# A helical minibinder against a bacterial CENP-V/GFA domain

A tryptophan sat in a loop at one side of this site, on a bacterial CENP-V/GFA domain-containing protein. Nearby strands contributed further aromatic rings, beside a cluster of cysteines. All structures and changes in binding described here came from computation, and none was observed experimentally.

Target: MTGSCLCGKVRYEAEGELTAMHHCHCSRCRKHSGAAFVTDGFVAASGFRWLSGEDALRVYRVPGRTSTRVFCGTCGSSLGGHDERWPDFIVVNAGTLDDDPGTRPLYHIYVGSKAPWFTITDSLTQFATAVEQEG

Starting binder, 68 residues: GEEQEEENRKELKRLKKELKRKFGGHPKYPQVVALMKELMKEAKTTKEKVKVVKDMIGAMIARIMYAQ

Predicted starting complex, target first:
Amino acid sequence: MTGSCLCGKVRYEAEGELTAMHHCHCSRCRKHSGAAFVTDGFVAASGFRWLSGEDALRVYRVPGRTSTRVFCGTCGSSLGGHDERWPDFIVVNAGTLDDDPGTRPLYHIYVGSKAPWFTITDSLTQFATAVEQEG
Amino acid sequence: GEEQEEENRKELKRLKKELKRKFGGHPKYPQVVALMKELMKEAKTTKEKVKVVKDMIGAMIARIMYAQ
Repeated sequence: MTGSCLCGKVRYEAEGELTAMHHCHCSRCRKHSGAAFVTDGFVAASGFRWLSGEDALRVYRVPGRTSTRVFCGTCGSSLGGHDERWPDFIVVNAGTLDDDPGTRPLYHIYVGSKAPWFTITDSLTQFATAVEQEG
Repeated sequence: GEEQEEENRKELKRLKKELKRKFGGHPKYPQVVALMKELMKEAKTTKEKVKVVKDMIGAMIARIMYAQ
């Protein structure tokens, strides 16, 4: 499967399955995207590569955290991220996929931080963890 | 075949052990186990069950990654 940013400068390929697909309602996901939530999944790092535009990428890390967010420095599109505690996995922001991954969201996380103006209308499992774990 | 099924069964056992070993002490592990049990009811083959456990490992990683 392939994905891209809004302006098309950054493109990637991910071989294998998108796993653990979910909706994240945490405040950082909301603020970084400007959306009510972000839909993510994981791909194996061994099957992931940038096809073009890697030089346009920017990386953001909240000070003191191990996770990073990767976005296009030209158009601002959030593409995904990585956490050094889990080097074998790449986070993909599903909204950047050019293809249907064939998998569907399984659950919501951090529903305790959900935007107050958004209503969840599906029947997916909801995990309310907002601030419980820094592990 | 029988060889592929035995490989899938071995992988299922390995992944279940990995899930418990890496995350079994986490306060939110029981919630992920509850989701796993529900998804396992829909899984009809050993290969499908392997996918469920991979998804649950990812669920724990996602909860930890987004914690802060």

The binder laid its third helix across the site, while its second helix met the target's Tyr107 and Phe127. Each variant was made from the parent, the best design up to that point. Mutations always refer to the binder, and the residues they contacted belong to the target.

## The third helix and its flanks

The mutation p.Asp55Tyr was predicted to be severely damaging. Midway along the third helix, Asp55 had hydrogen-bonded to the backbone of the target's Ala20 and packed against Ala20 and Leu106. The variant could not be placed reliably, but a bulky ring was probably a poor substitute for a short carboxylate.

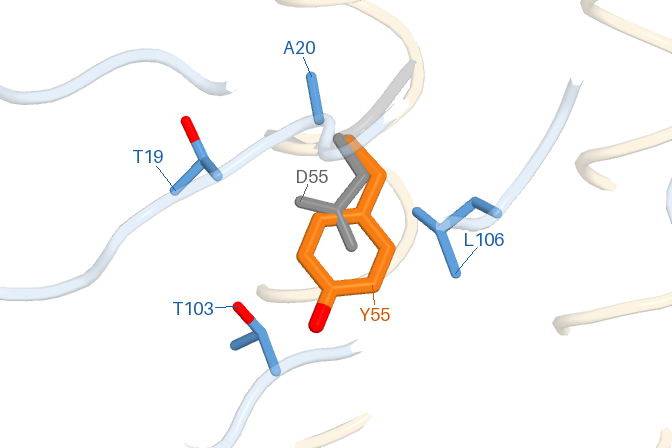
The p.Asp55Tyr variant laid onto the parent's pose near target Ala20 and Leu106, with the old side chain gray, the new one orange and target residues blue. Here and below, any dashes link polar atoms that lie close in one sampled model; some don't hold up in repeat predictions, and the text doesn't count them.

With p.Ala59Lys, p.Arg63Asn, p.Ala67Ser and p.Gln68Ala together, computed binding went down. In the parent, Ala59 had touched target Tyr107, and the other three had made backbone hydrogen bonds to target Tyr110, Arg28 or Arg65. No dependable pose emerged to show which mutation mattered.

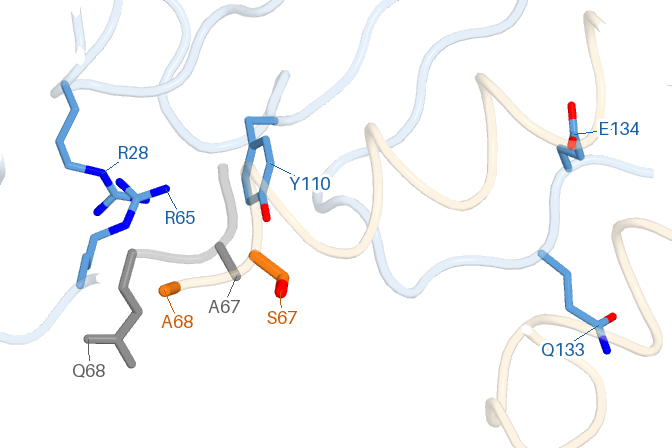
The p.Gln68Ala and p.Ala67Ser mutations with target Arg28, Arg65 and Tyr110.

A variant carrying p.Pro27His, p.Lys51His, p.Met65Trp and p.Ala67Leu was expected to be a weaker binder. Its placement was also uncertain. The binder's Met65 had fitted among target Phe42, Asp83 and Val91, where a rigid indole may have been awkward, though the other mutations could equally have been responsible.

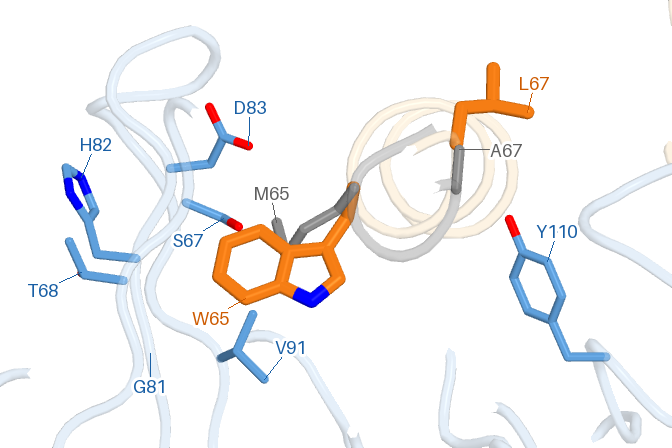
The p.Met65Trp and p.Ala67Leu mutations with target Asp83, Val91 and Tyr110.

Combining p.Asp55Val, p.Ala59Ser, p.Ile64Arg and p.Gln68Trp sharply decreased predicted affinity. The set removed the carboxylate that bonded to target Ala20 and put a charge where Ile64 had leaned on target Trp86. Either might have hurt, but the model settled on no clear arrangement.

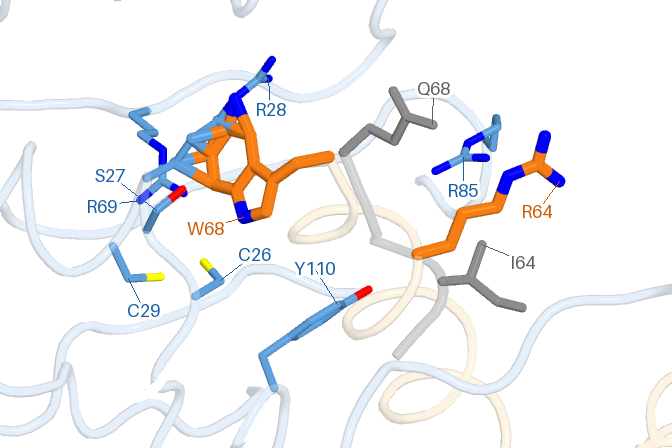
The p.Gln68Trp and p.Ile64Arg mutations with target Arg28, Arg85 and Tyr110.

On its own, p.Leu35Ile was predicted to destabilize the complex. Leu35, in the second helix, had packed against target Tyr107 and Phe127. Branching closer to the backbone may have spoiled that fit, although there was no trustworthy pose to confirm it.

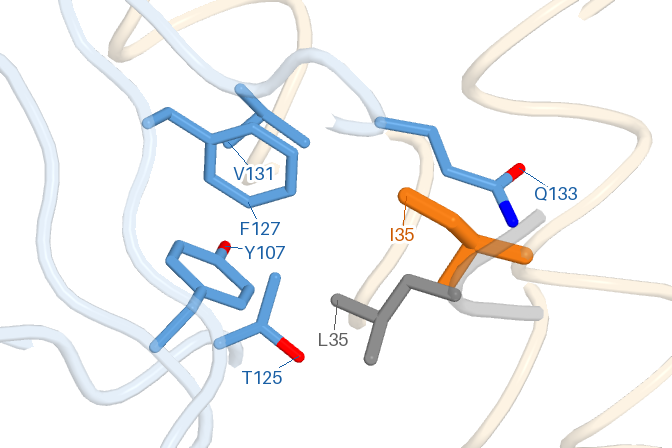
The p.Leu35Ile mutation with target Tyr107, Thr125 and Phe127.

## The cysteine cluster and the helix face

Computed binding went up with p.Tyr66Trp. Near the binder's C terminus, Tyr66 had hydrogen-bonded to target Asp40 and packed against His22, Cys24, Cys29, Ile109 and Tyr110. Tryptophan kept Cys24 and Tyr110 and reached Ser67, Arg69 and Val91 instead of the others. Its broader ring apparently made up for losing both the Asp40 bond and the binder's Gln68 bond to target Arg28. This variant became the parent.

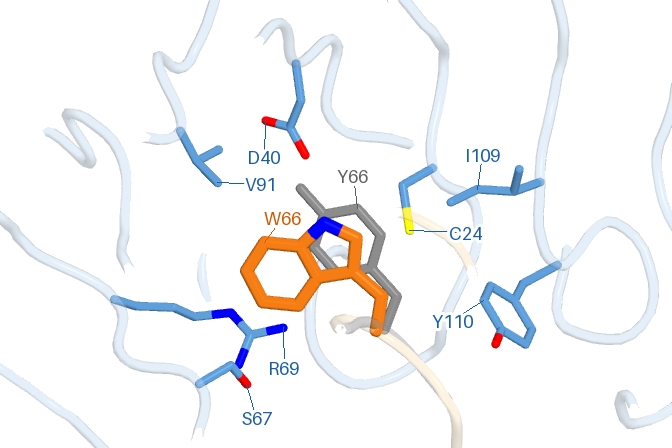
The p.Tyr66Trp mutation with target Cys24, Asp40, Arg69, Val91 and Tyr110.

Together, p.Lys28Ser, p.Lys54Tyr, p.Asp55Val and p.Ala59Tyr were predicted to be damaging. The new residues at 28 and 54 made no lasting contact, while Tyr59 spread over target Tyr107, Ile109 and Phe127. Val55 still packed against target Ala20 and Leu106 but could not make the side-chain hydrogen bond, plausibly contributing to the loss.

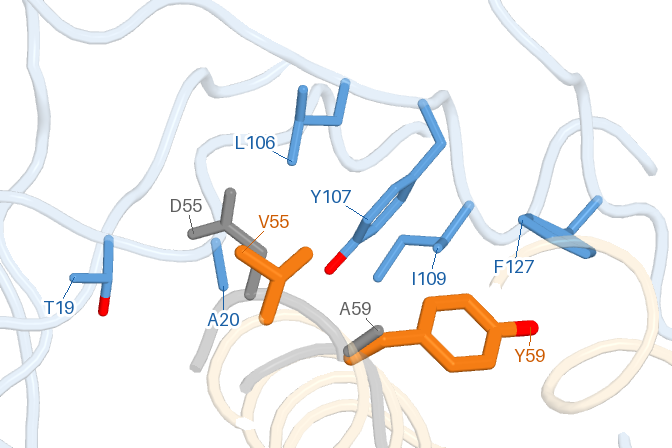
The p.Asp55Val and p.Ala59Tyr mutations with target Ala20, Leu106, Tyr107 and Phe127.

The pair p.Phe23Glu and p.Ile61Leu was expected to give a much weaker binder. Ile61 had sat against target Phe42, Trp86 and Phe89, and leucine lost Phe42. Phe23, in the first helix, had only grazed target Trp86, but a charge there might have disturbed the binder's own packing.

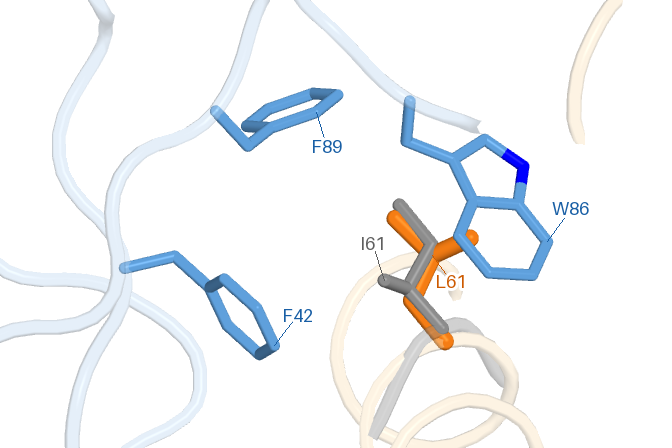
The p.Ile61Leu mutation with target Phe42, Trp86 and Phe89.

Predicted affinity decreased with p.Lys51Arg alone. Lysine had packed against target Glu17, and arginine formed a salt bridge with it. That seemingly favorable exchange did not explain the result.

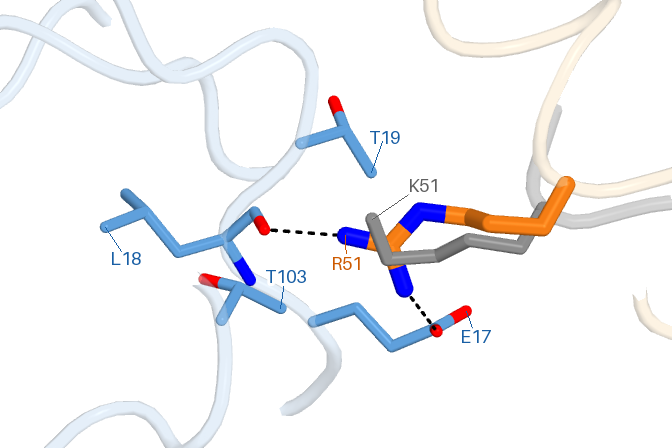
The p.Lys51Arg mutation with target Glu17, Leu18 and Thr19.

## Around the target's Trp86 and Tyr110

The single mutation p.Ile64Phe was predicted to destabilize the complex. Phenylalanine retained the packing against target Trp86 and added a backbone hydrogen bond to Arg85, so the contacts offered no obvious cause.

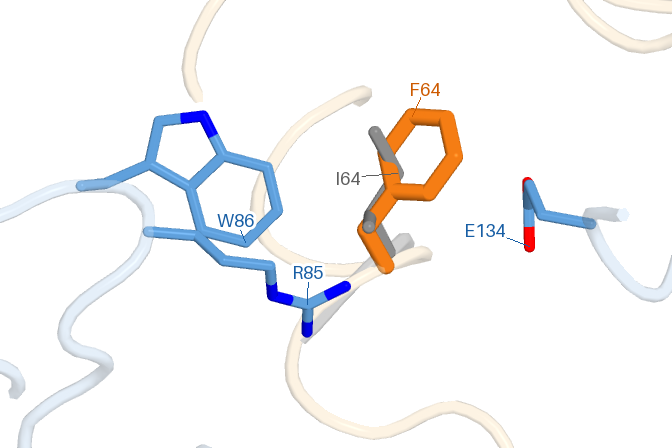
The p.Ile64Phe mutation with target Arg85 and Trp86.

Computed binding fell steeply with p.Lys28Arg and p.Ile61Thr, and no convincing pose was found. The binder's Lys28 had hardly reached the target, so the likelier cause was the polar hydroxyl introduced at 61, facing target Phe42, Trp86 and Phe89.

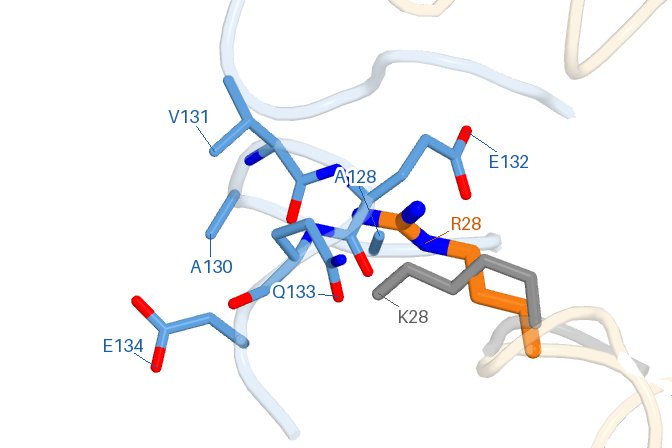
The variant carrying p.Lys28Arg laid onto the parent's pose near target Val131, Gln133 and Glu134.

Making p.Arg63Leu with the reversion p.Trp66Tyr was predicted to be advantageous. Leu63 kept the backbone bond to target Tyr110 and the contact with Phe127, and added Ile109. Tyr66 regained its bond to target Asp40 and packed against Cys24, Cys26 and Cys29. This new parent differed from the starting design only at 63, so leucine accounted for the net gain over the start, probably by suiting the nonpolar surface better than arginine.

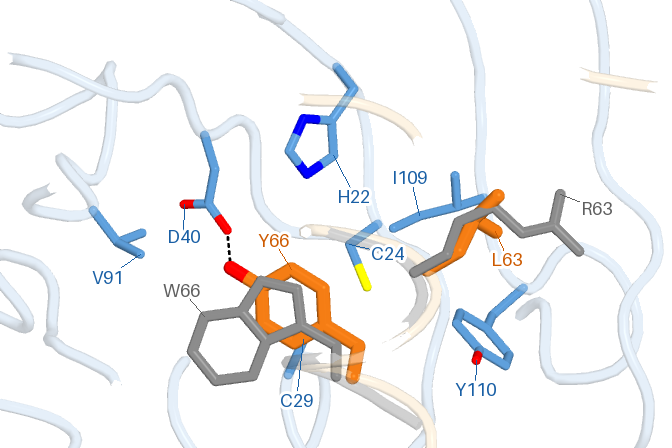
The p.Trp66Tyr and p.Arg63Leu mutations with target Cys24, Asp40, Ile109 and Tyr110.

The set p.Leu35Phe, p.Leu63Tyr, p.Ile64Val and p.Met65Tyr was predicted to be highly damaging. Phe35 gained contacts, but Tyr63 lost target Phe127 and Val64 scarcely reached Trp86. Tyr65 left target Phe42, Asp83 and Trp86 for Ser67, Thr68, Gly81 and His82. The combined retreat from the aromatic patch may have been the cost.

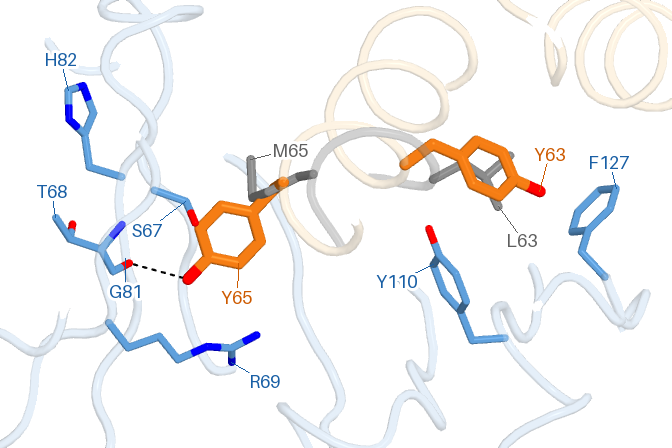
The p.Met65Tyr and p.Leu63Tyr mutations with target Ser67, His82, Tyr110 and Phe127.

## The Glu17 and Phe127 edges

With p.Lys28Thr, p.Lys51Arg, p.Ala59Leu and p.Ile61Val, predicted affinity increased. The binder's Thr28 now touched target Phe127, and Leu59 spanned Tyr107 and Phe127, with a backbone bond to Tyr107. Val61 kept all three aromatic partners. Arg51 added a salt bridge to target Glu17 and a bond to the Leu18 backbone. Because arginine alone had been unfavorable, its value may have depended on the other mutations, and none could be credited individually. All four were carried forward.

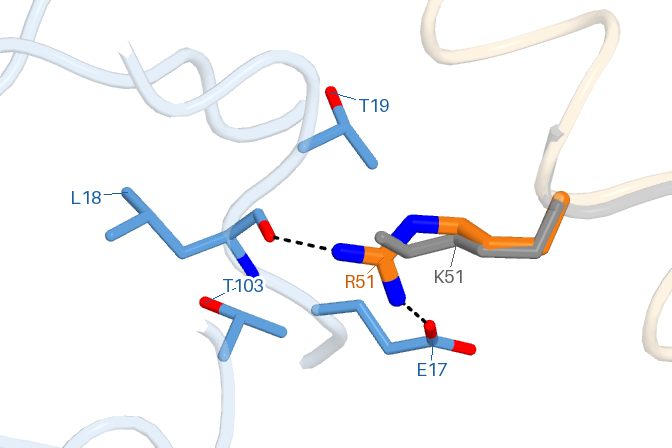
The p.Lys51Arg mutation with target Glu17, Leu18 and Thr19.

The mutation p.Val32Lys was predicted to be tolerated, with no real change, and the parent was retained. Lysine still packed against target Phe127 and bonded to the Ala130 backbone. The binder's Thr28 and Gln31 lost Phe127, however, so gains and losses may have cancelled.

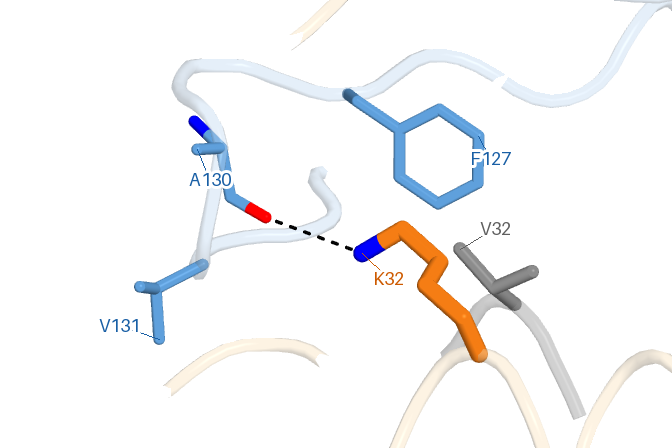
The p.Val32Lys mutation with target Phe127, Ala130 and Val131.

A variant with p.His26Tyr, p.Leu35Phe, p.Val53Leu and p.Ile64Leu was expected to be a weaker binder. Tyr26 reached target Glu132 and Gln133, Phe35 and Leu64 kept their predecessors' partners, and Leu53 stayed off the interface. Elsewhere, the binder's Arg51 lost target Leu18 and Thr19, and Thr28 lost Phe127, suggesting a slight shift in how the helices sat.

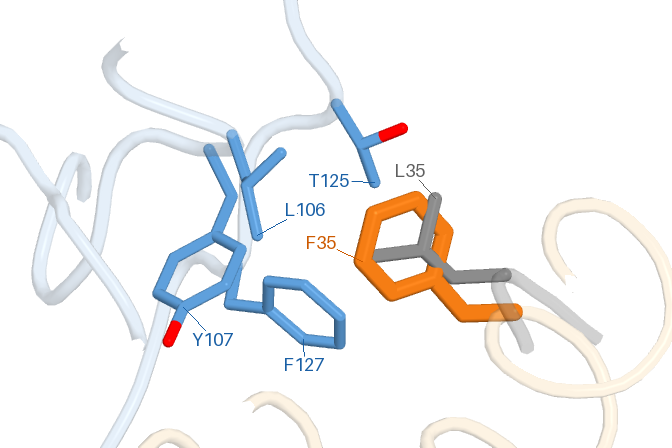
The p.Leu35Phe mutation with target Tyr107, Thr125 and Phe127.

Computed binding went down with p.Asp55Glu. Glutamate kept the hydrogen bond to target Ala20 but lost the packing there and the backbone bond to Tyr107, while the binder's Arg51 lost its bond to Leu18. The extra methylene probably prevented a close fit, so charge alone did not seem sufficient.

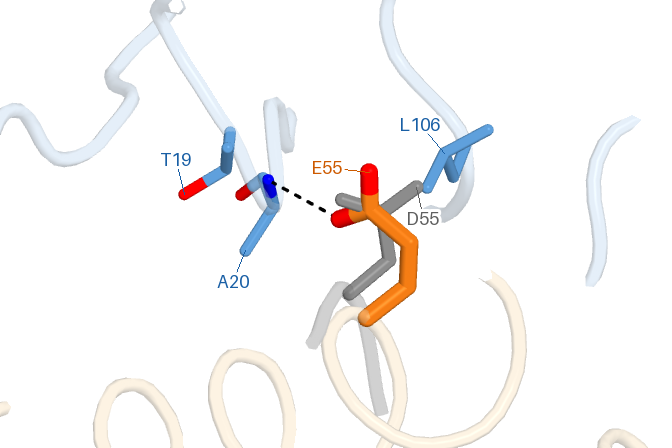
The p.Asp55Glu mutation with target Thr19, Ala20 and Leu106.

Predicted affinity was essentially unchanged by p.Val32Ile with p.Ile64Tyr, and the pair was not kept. Ile32 still lay against target Phe127. Tyr64 held Trp86 and added a backbone bond to Arg85, as phenylalanine and leucine had, again without a predicted benefit.

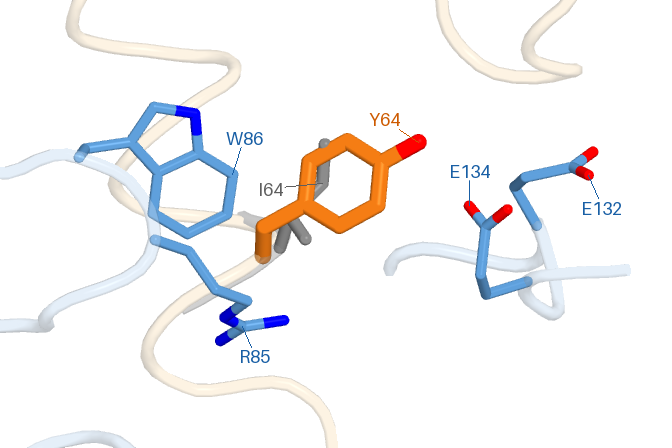
The p.Ile64Tyr mutation with target Arg85 and Trp86.

## The whole interface

The best design carried p.Lys28Thr, p.Lys51Arg, p.Ala59Leu, p.Ile61Val and p.Arg63Leu. Its interface was modelled with confidence, and it was expected to be a much stronger binder than the starting design.

Final binder: GEEQEEENRKELKRLKKELKRKFGGHPTYPQVVALMKELMKEAKTTKEKVRVVKDMIGLMVALIMYAQ

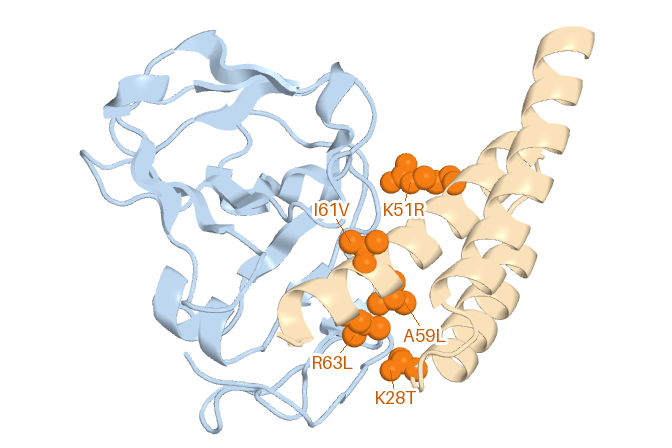
The final complex, with the target pale blue, the binder pale orange and side chains that differ from the start as orange spheres.

The predictions favored a largely nonpolar third helix with a few well-placed polar groups. Binder position 55 preferred aspartate, short enough to bond and pack at target Ala20. Position 61 suited valine or isoleucine against target Phe42, Trp86 and Phe89, alongside isoleucine at 64 and flexible methionine at 65. Leucine was favored at 63, beside target Ile109, and the best design also used leucine at 59, over Tyr107 and Phe127. Position 66 accepted tyrosine or tryptophan by the cysteine cluster. On the second helix, leucine remained the choice at 35, whereas 32 tolerated variety. Arginine at 51 appeared in an improved design only together with other mutations.

The predictions argued against replacing Asp55 or Leu35 and, less certainly, against a polar residue at 61 or a large ring at 65. An added salt bridge or hydrogen bond was not in itself enough to raise computed binding.